The starting design was an antibody Fv modelled against a DUF1033 family protein from Carnobacteriaceae, with its heavy chain (HC) and light chain (LC) resting on chemically distinct patches. All structures were computed, and every effect on binding described here came from a calculated assessment of the interface, not from measurement.

Target sequence: MYQIFFTEGEYEPWWFFEDWQSLIIKKIDYPDLNDAKIAYREFTQELANQYPYQKEKEPYLAAYWCEEEMVYCESCEDDIQLFHGVMLLKDEKVLE

Starting design: VH: EVQLVESGGGLVQPGGSLRLSCAASGFTFSDYNMNWVRQAPGKGLEWVGEIKREKYGGTTHYAESVKGRFTISRDDSKNSLYLQMNSLKTEDTAVYYCARSRSPFGGGPPGYYGFDPWGQGTTVTVSS VL: DIVMTQTPLSLSVTPGQPASISCKSSQSLLELLADFYFNWVLQKPGQSPQRLIYEIDDRDSGVPDRFSGSGSGTDFTLKISRVEAEDVGVYYCMQSYGPATFGQGTKLEIK

In silico complex, binder last:
Amino acid sequence: MYQIFFTEGEYEPWWFFEDWQSLIIKKIDYPDLNDAKIAYREFTQELANQYPYQKEKEPYLAAYWCEEEMVYCESCEDDIQLFHGVMLLKDEKVLE
Amino acid sequence: EVQLVESGGGLVQPGGSLRLSCAASGFTFSDYNMNWVRQAPGKGLEWVGEIKREKYGGTTHYAESVKGRFTISRDDSKNSLYLQMNSLKTEDTAVYYCARSRSPFGGGPPGYYGFDPWGQGTTVTVSS
Amino acid sequence: DIVMTQTPLSLSVTPGQPASISCKSSQSLLELLADFYFNWVLQKPGQSPQRLIYEIDDRDSGVPDRFSGSGSGTDFTLKISRVEAEDVGVYYCMQSYGPATFGQGTKLEIK
Repeated sequence: MYQIFFTEGEYEPWWFFEDWQSLIIKKIDYPDLNDAKIAYREFTQELANQYPYQKEKEPYLAAYWCEEEMVYCESCEDDIQLFHGVMLLKDEKVLE
Repeated sequence: EVQLVESGGGLVQPGGSLRLSCAASGFTFSDYNMNWVRQAPGKGLEWVGEIKREKYGGTTHYAESVKGRFTISRDDSKNSLYLQMNSLKTEDTAVYYCARSRSPFGGGPPGYYGFDPWGQGTTVTVSS
Repeated sequence: DIVMTQTPLSLSVTPGQPASISCKSSQSLLELLADFYFNWVLQKPGQSPQRLIYEIDDRDSGVPDRFSGSGSGTDFTLKISRVEAEDVGVYYCMQSYGPATFGQGTKLEIK
């Protein structure tokens, strides 16, 4: 089963820290990979129109942000960036 | 062109004092955290300390080896970083570099991109 | 403080041959949510240090694609697929999560 995951968090989605699933705000299932790829492209295009900054790891891991969306980080003694992530995964694993 | 230039190095006796400066250009200095890193002759790199940007009070942090003897300050109106070194020891002999930490603007927590750029270094020799 | 340990401390490489440098952290950067604070720094002969790779595997501007970084947690690696004469210098791993710490450095020479 292929999934597109939308994440929000204090780091890009592709780090897969131990509790990375806690960052998921939305999941959409796709039985067909080609349908998932089309949907991923459409979702990332929409986010690219909304956010001035973006970065991609592997063709199907993406992060989007803007400078206005920050939270205070006590241990950093400064603001940190909030990221909007989009990932296309197979059974919660990065595609090969 | 983003640039950092250190100055103020020299020869000083143990127990003496010296003040280093780092002049910044090519970026909005007040948006960045700044660091001092030193390299003893023939040795590796050792972090000395940092000063945060002024937005949240410009806190400083120091390596244990210099805590209480060294003071980092900044003057954003002059795009300058300073290292006041007191009670100098022979083991403080090193080339001293200033280095910029990443601004939180443009992604990730401070320090996310390591240190870029580094200055050219200024040499401090503590010797009897 | 997080101790960074590099191996080897010295490399002598024939031009065109690969090189590999290992860096181990005393604490798992993955468990600290800090993998992205891992960097590689190059100090060429007679020069100041310069950032080479940040976020484990992102090459700085102007760094050739023969350089690659990898790793996670406690184990990180820098590879040069084909060493060239301009690659000589001392390579340091570093972490900038807490008080910044550096590996001991690996001196790369051409033989």

Residues were numbered sequentially along each chain. CDR-H2 faced an acidic strand of the target, where HC R53 formed salt bridges with D78 and D79, HC K55 paired with D79, and HC Y56 lay against Y72, D78 and D79. In CDR-H3, HC F105 rested on target E67 and M70. CDR-L1 covered the target's aromatic Y11, W15 and F17, while LC E55, D57 and D58 in CDR-L2 met target K55 and K57. Each variant was compared with its parent, the best design up to that point.

## Variant 1: HC R53→N

The CDR-H2 substitution HC R53→N greatly reduced predicted binding. Arginine had packed against target D78 and paired with the charges of D78 and D79. The variant could not be placed reliably, but a short, neutral asparagine would be unable to keep those salt bridges.

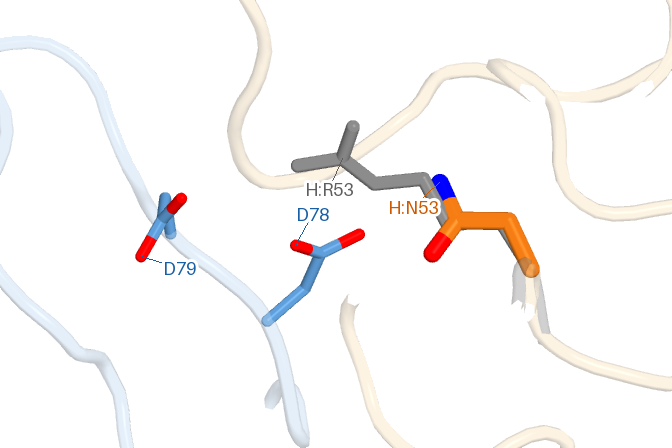
HC R53→N, superimposed on the parent's pose, with the old side chain in gray, the new one in orange and target D78 and D79 in blue. In every panel, a dashed line is a polar contact in that particular model; the description keeps to bonds found in a majority of the models.

## Variant 2: LC E55→F

Predicted binding was reduced by LC E55→F in CDR-L2. Glutamate had touched target W15 and paired with target K55, although it lay near the like-charged target E12. No dependable pose emerged, so it could only be inferred that losing the salt bridge outweighed any relief of repulsion.

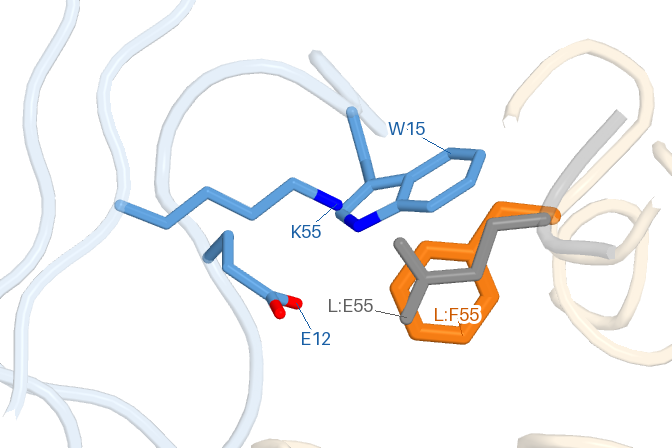
LC E55→F with target E12, W15 and K55.

## Variant 3: HC Y56→L and LC F36→V

Together, HC Y56→L in CDR-H2 and LC F36→V in CDR-L1 reduced predicted binding. The tyrosine had supplied packing and a hydrogen bond to target D79, and the phenylalanine had lain against target Y11, W15 and F17. Both rings gave way to smaller aliphatic groups, but the resulting pose was uncertain and neither substitution could be singled out.

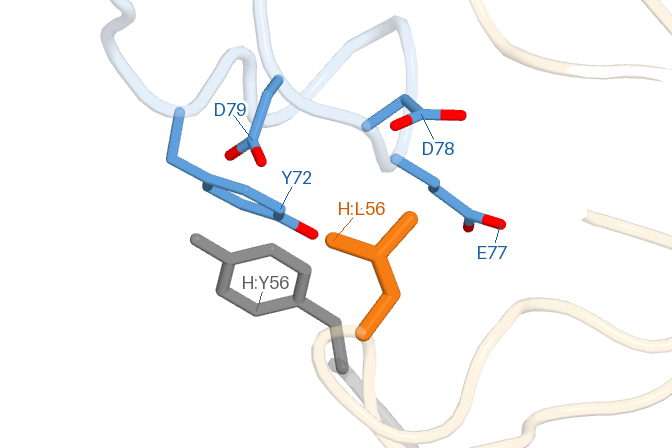
HC Y56→L with target Y72, E77, D78 and D79.

## Variant 4: HC R53→K

With HC R53→K, predicted binding was reduced. Lysine retained the positive charge that had complemented target D78 and D79, but the model gave no trustworthy view of its contacts. Charge alone appeared insufficient, perhaps because arginine's broad guanidinium group can span neighbouring carboxylates more readily than an amine can.

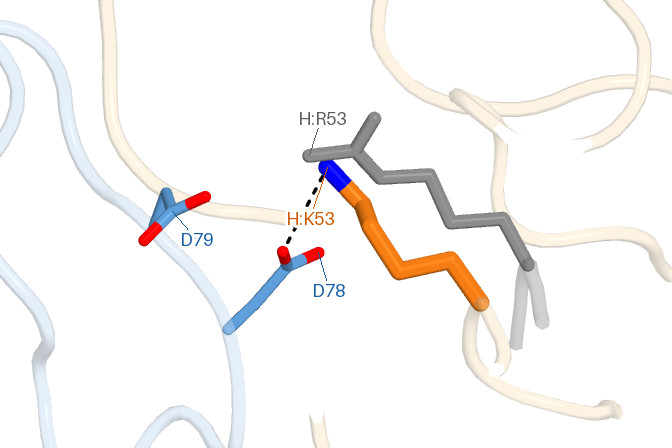
HC R53→K with target D78 and D79.

## Variant 5: LC F36→P

LC F36→P in CDR-L1 improved predicted binding, and this variant became the parent. Proline kept the packing against target W15 and F17 but gave up phenylalanine's contact with Y11. The contacts alone did not explain the gain. Proline's compact ring may have fitted the aromatic surface better, or its restricted backbone may have steadied the loop.

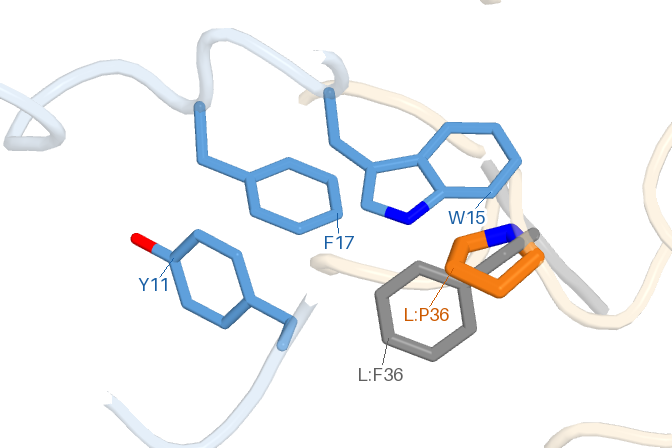
LC F36→P with target Y11, W15 and F17.

## Variant 6: HC Y56→N and LC D35→P

Combining HC Y56→N with the CDR-L1 substitution LC D35→P reduced predicted binding. The new asparagine touched target D78 and hydrogen-bonded to it, as did HC N33, but tyrosine's contacts with target Y72 and D79 disappeared. LC P35 kept target W15 and reached F17, while LC P36 lost its own contact with F17. Either site could have accounted for the decline.

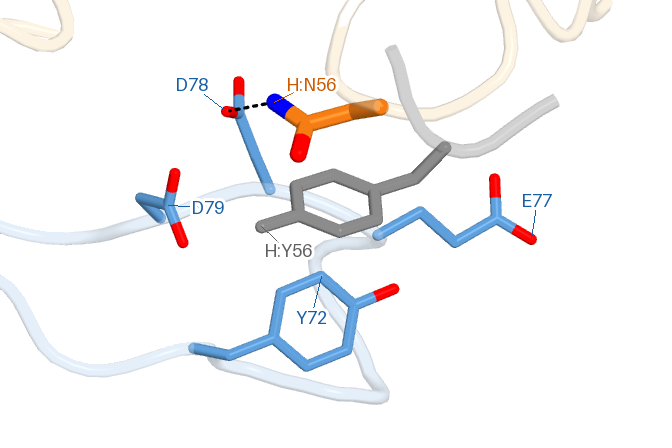
HC Y56→N with target Y72, E77, D78 and D79.

## Variant 7: HC R53→N

Repeated in the parent carrying LC P36, HC R53→N again reduced predicted binding sharply. The pose was once more unresolved. The altered light chain evidently did not compensate for removing the arginine's salt bridges to target D78 and D79.

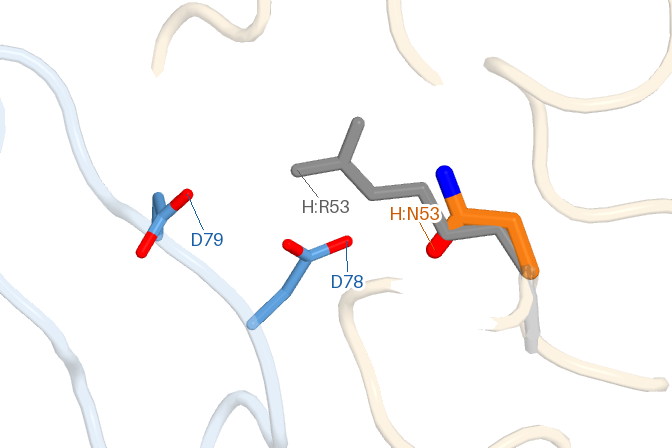
HC R53→N, overlaid on the parent's pose, with target D78 and D79.

## Variant 8: LC L33→K

Predicted binding improved with LC L33→K in CDR-L1. Leucine had packed against target F17, and lysine preserved that contact while adding a salt bridge to D19 in a target loop. Its hydrocarbon stem and charged tip probably suited a site where an aromatic ring bordered an acid. LC K33 was carried forward alongside LC P36.

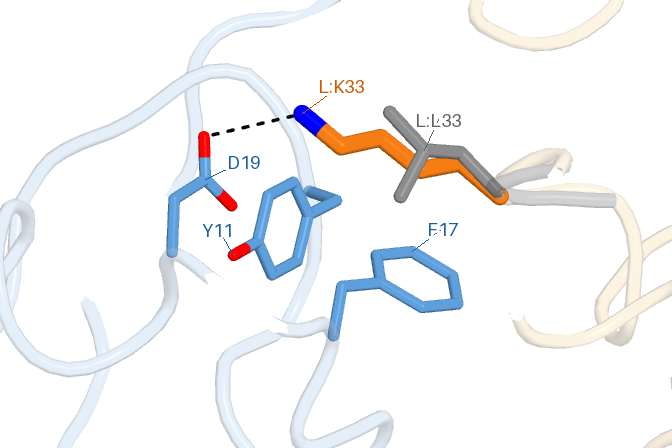
LC L33→K with target Y11, F17 and D19.

## Variant 9: HC F105→G

HC F105→G in CDR-H3 left predicted binding essentially unchanged. In this parent the phenylalanine only grazed target Q81, and glycine made similarly marginal contact with target E67 and M70. The ring appeared to contribute little in this setting, and the parent was retained.

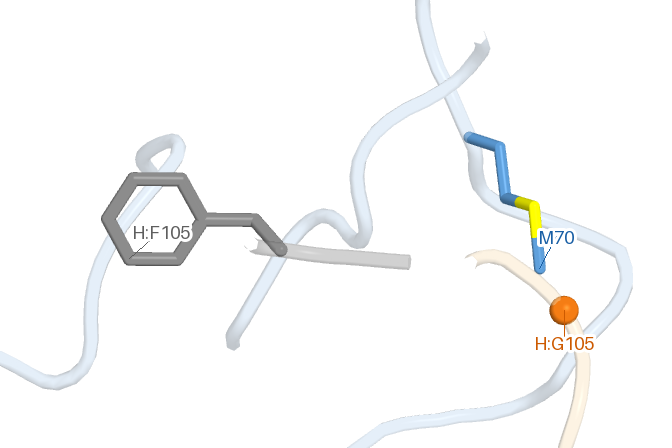
HC F105→G with target M70, the parent superimposed on the variant's pose.

## Variant 10: LC P36→I

A large reduction in predicted binding followed LC P36→I. Isoleucine touched target W15 and F17, as proline had, and also reached Y11. Wider contact thus brought no benefit, suggesting that proline's shape or backbone constraint mattered more than hydrophobic reach.

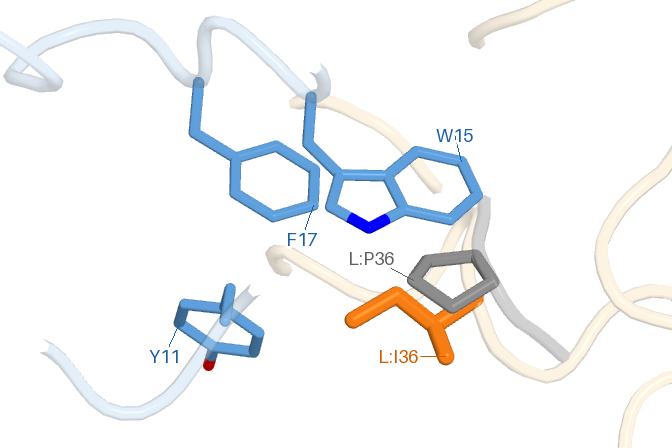
LC P36→I with target Y11, W15 and F17.

## Variant 11: LC P36→F

Restoring the starting residue through LC P36→F greatly reduced predicted binding. Phenylalanine regained target Y11 while keeping W15 and F17. As with isoleucine, no lost contact accounted for the result, which supported a preference for proline itself.

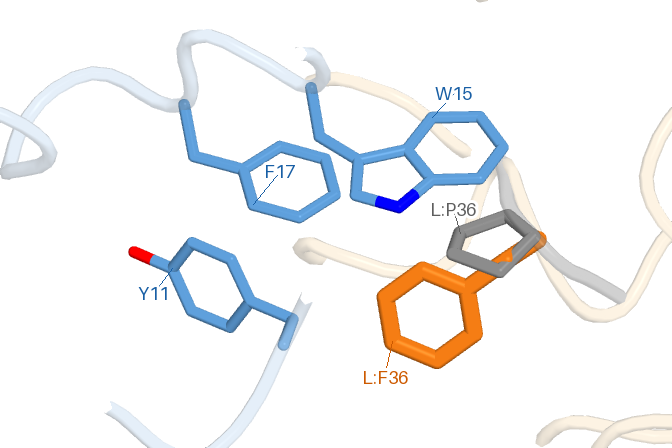
LC P36→F with target Y11, W15 and F17.

## Variant 12: HC R53→G

Predicted binding was strongly reduced by HC R53→G. Glycine made no lasting contact in place of the salt bridges to target D78 and D79. Nearby, HC K55 lost its salt bridge to target D79, and HC Y56 lost both its packing with target Y72 and its hydrogen bond to D79. Although LC K33 gained contact with target Y11, the losses suggested that arginine had helped to seat the rest of CDR-H2.

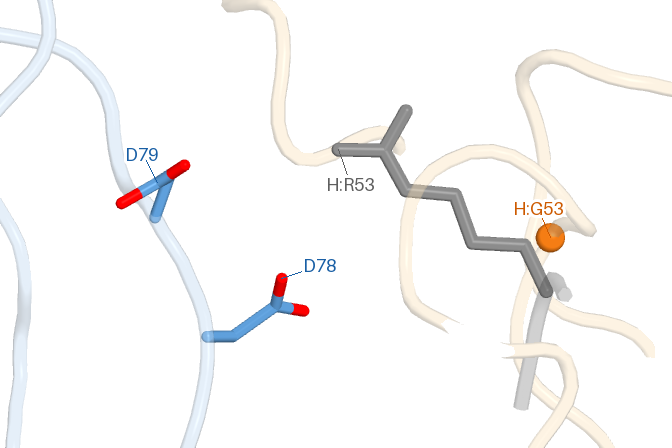
HC R53→G with target D78 and D79.

## Variant 13: HC S103→N and LC D35→W

When HC S103→N in CDR-H3 accompanied LC D35→W, predicted binding was reduced. Neither residue at HC 103 engaged the target consistently, whereas tryptophan kept aspartate's contact with target W15 and added F17. These contacts did not explain the decline, and the effects of the substitutions could not be separated.

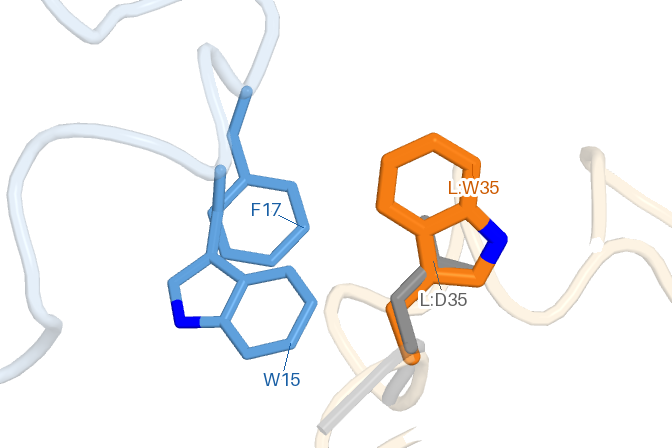
LC D35→W with target W15 and F17.

## Variant 14: HC Y56→V

On its own, HC Y56→V reduced predicted binding. Valine touched only target D78, losing Y72 and D79, and HC K55 no longer paired with target D79. Target D78 gained a hydrogen bond from HC N33 and a salt bridge from HC K52, but these apparently could not replace tyrosine's broad ring and hydroxyl group.

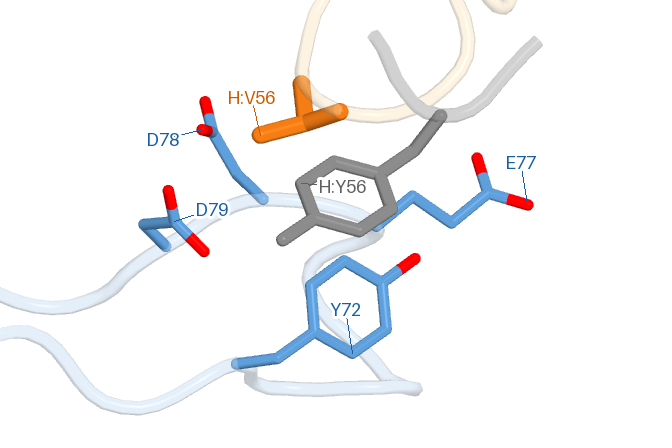
HC Y56→V with target Y72, E77, D78 and D79.

## Variant 15: HC N33→W and HC Y113→R

The pairing of HC N33→W in CDR-H1 with HC Y113→R in CDR-H3 improved predicted binding. Asparagine had scarcely reached target D78, whereas tryptophan packed against C76 and D78 and hydrogen-bonded to the latter. Arginine replaced a tyrosine that had no persistent contact, resting on target Y11 and forming a salt bridge with E12. Target E77 also exchanged a hydrogen bond from HC T59 for a salt bridge from HC K52. Both new side chains combined packing with polar contact to an acid, so either might have contributed, and both were carried forward.

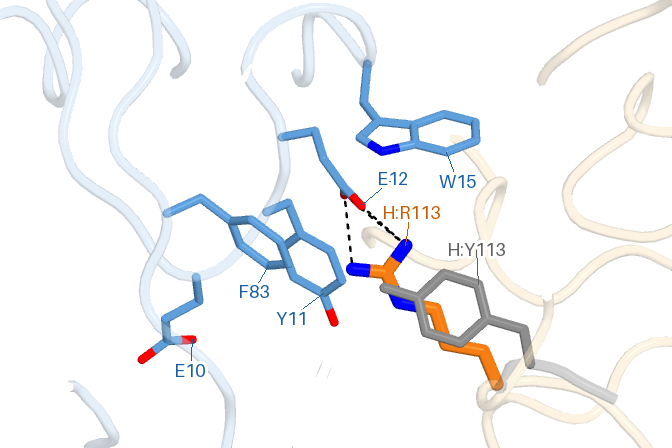
HC Y113→R with target E10, Y11, E12, W15 and F83.

## Variant 16: HC R53→D and HC P104→Y

Predicted binding was greatly reduced when HC R53→D was combined with HC P104→Y in CDR-H3. Arginine had paired with target D78 and D79, while proline had packed against target M70 and D79 and shared a backbone hydrogen bond with Q81. Neither replacement held a stable contact, and HC W33 lost its hold on target C76 and D78, although LC K33 gained target Y11. Charge repulsion from the acidic strand and a disturbed CDR-H3 backbone were both plausible causes.

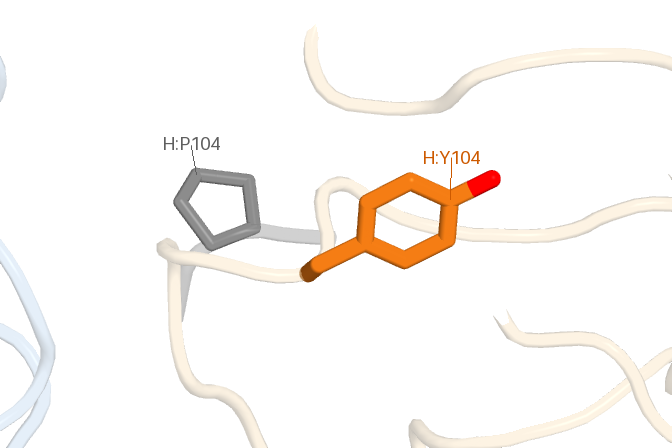
HC P104→Y, with the parent overlaid on the variant's pose and no target residue near enough to be drawn.

## Variant 17: HC W33→R and HC Y56→R

Introducing HC W33→R with HC Y56→R reduced predicted binding. HC R33 formed a salt bridge with target D78 and a hydrogen bond to the C76 backbone, but lacked tryptophan's packing. HC R56 still lay against target Y72 and D78, with a salt bridge replacing tyrosine's packing and hydrogen bond at D79. Taken together, the added charges seemed a poor exchange for the aromatic rings, even on an acidic surface.

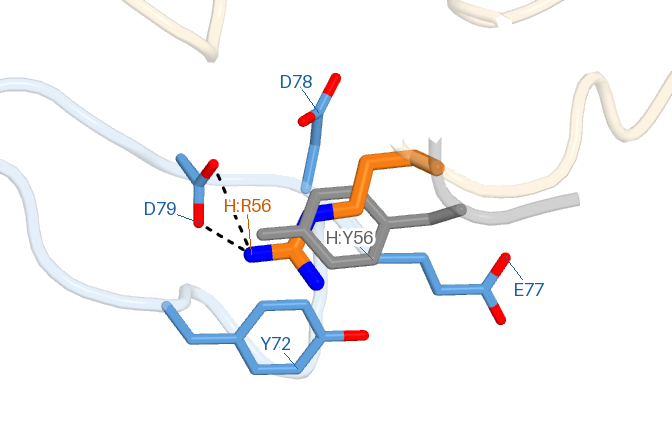
HC Y56→R with target Y72, E77, D78 and D79.

## Variant 18: LC E55→K

The charge reversal LC E55→K sharply reduced predicted binding. Lysine kept contact with target W15 and paired with E12, but now faced a like charge in target K55, glutamate's former partner. HC R113 lost its salt bridge to target E12, and the HC G106 backbone lost its hydrogen bonds to target W65 and Q81. New contacts from HC T59 to target E77, and from HC Y112 to target Y11 and E12, did not compensate. As with phenylalanine here, losing the pairing with target K55 was a likely cost.

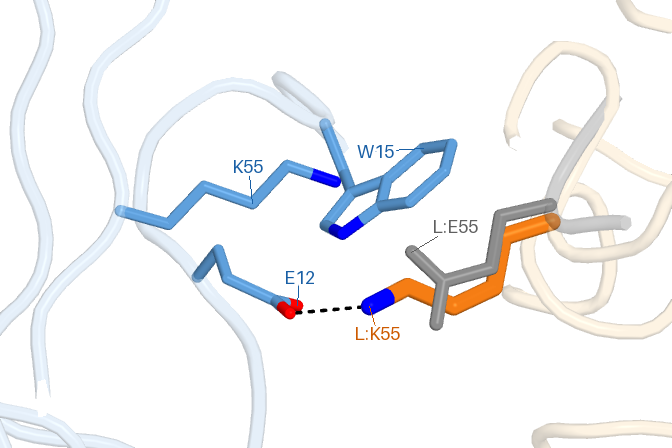
LC E55→K with target E12, W15 and K55.

## The resulting design and the target's preferences

The best design was variant 15, which carried HC N33→W, HC Y113→R, LC L33→K and LC F36→P. Its predicted binding was greatly improved over the start, and its interface was modelled with confidence.

Final design: VH: EVQLVESGGGLVQPGGSLRLSCAASGFTFSDYWMNWVRQAPGKGLEWVGEIKREKYGGTTHYAESVKGRFTISRDDSKNSLYLQMNSLKTEDTAVYYCARSRSPFGGGPPGYRGFDPWGQGTTVTVSS VL: DIVMTQTPLSLSVTPGQPASISCKSSQSLLELKADPYFNWVLQKPGQSPQRLIYEIDDRDSGVPDRFSGSGSGTDFTLKISRVEAEDVGVYYCMQSYGPATFGQGTKLEIK

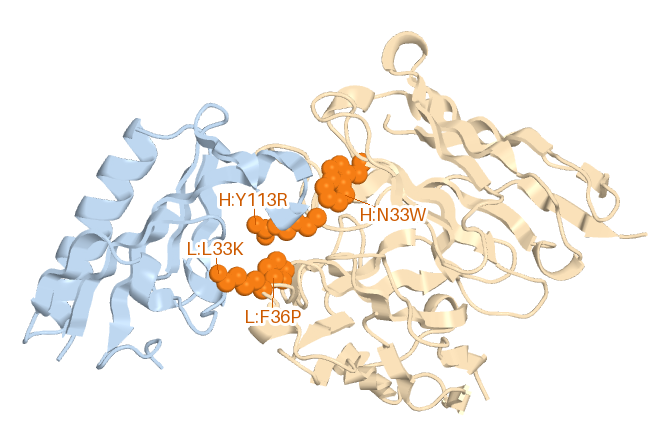
The whole final complex, with the target in pale blue, the binder in pale orange and the side chains that differ from the start as orange spheres.

Against the target's acidic E77–D79 strand, the predictions favored positive charge combined with aromatic packing. Arginine at HC 53 was the clearest requirement, since even lysine fell short. HC K52 and K55 supplied further salt bridges, while HC Y56 and W33 offered rings that could also hydrogen-bond. In CDR-H3, HC P104 and G106 held target Q81 through their backbones and HC R113 engaged target Y11 and E12, although the benefit of HC R113 was never separated from that of HC W33.

On the target's aromatic patch, the predictions favored proline at LC 36 and a long, positive side chain at LC 33 that could cover target F17 and reach D19. Acidic residues at LC 55, 57 and 58 complemented target K55 and K57, though only the first was varied. The changes to avoid, by these predictions, were replacing HC R53, shrinking HC Y56, placing larger hydrophobic residues at LC 36, removing the acid at LC 55, and trading the rings at HC 33 and 56 together for more charge.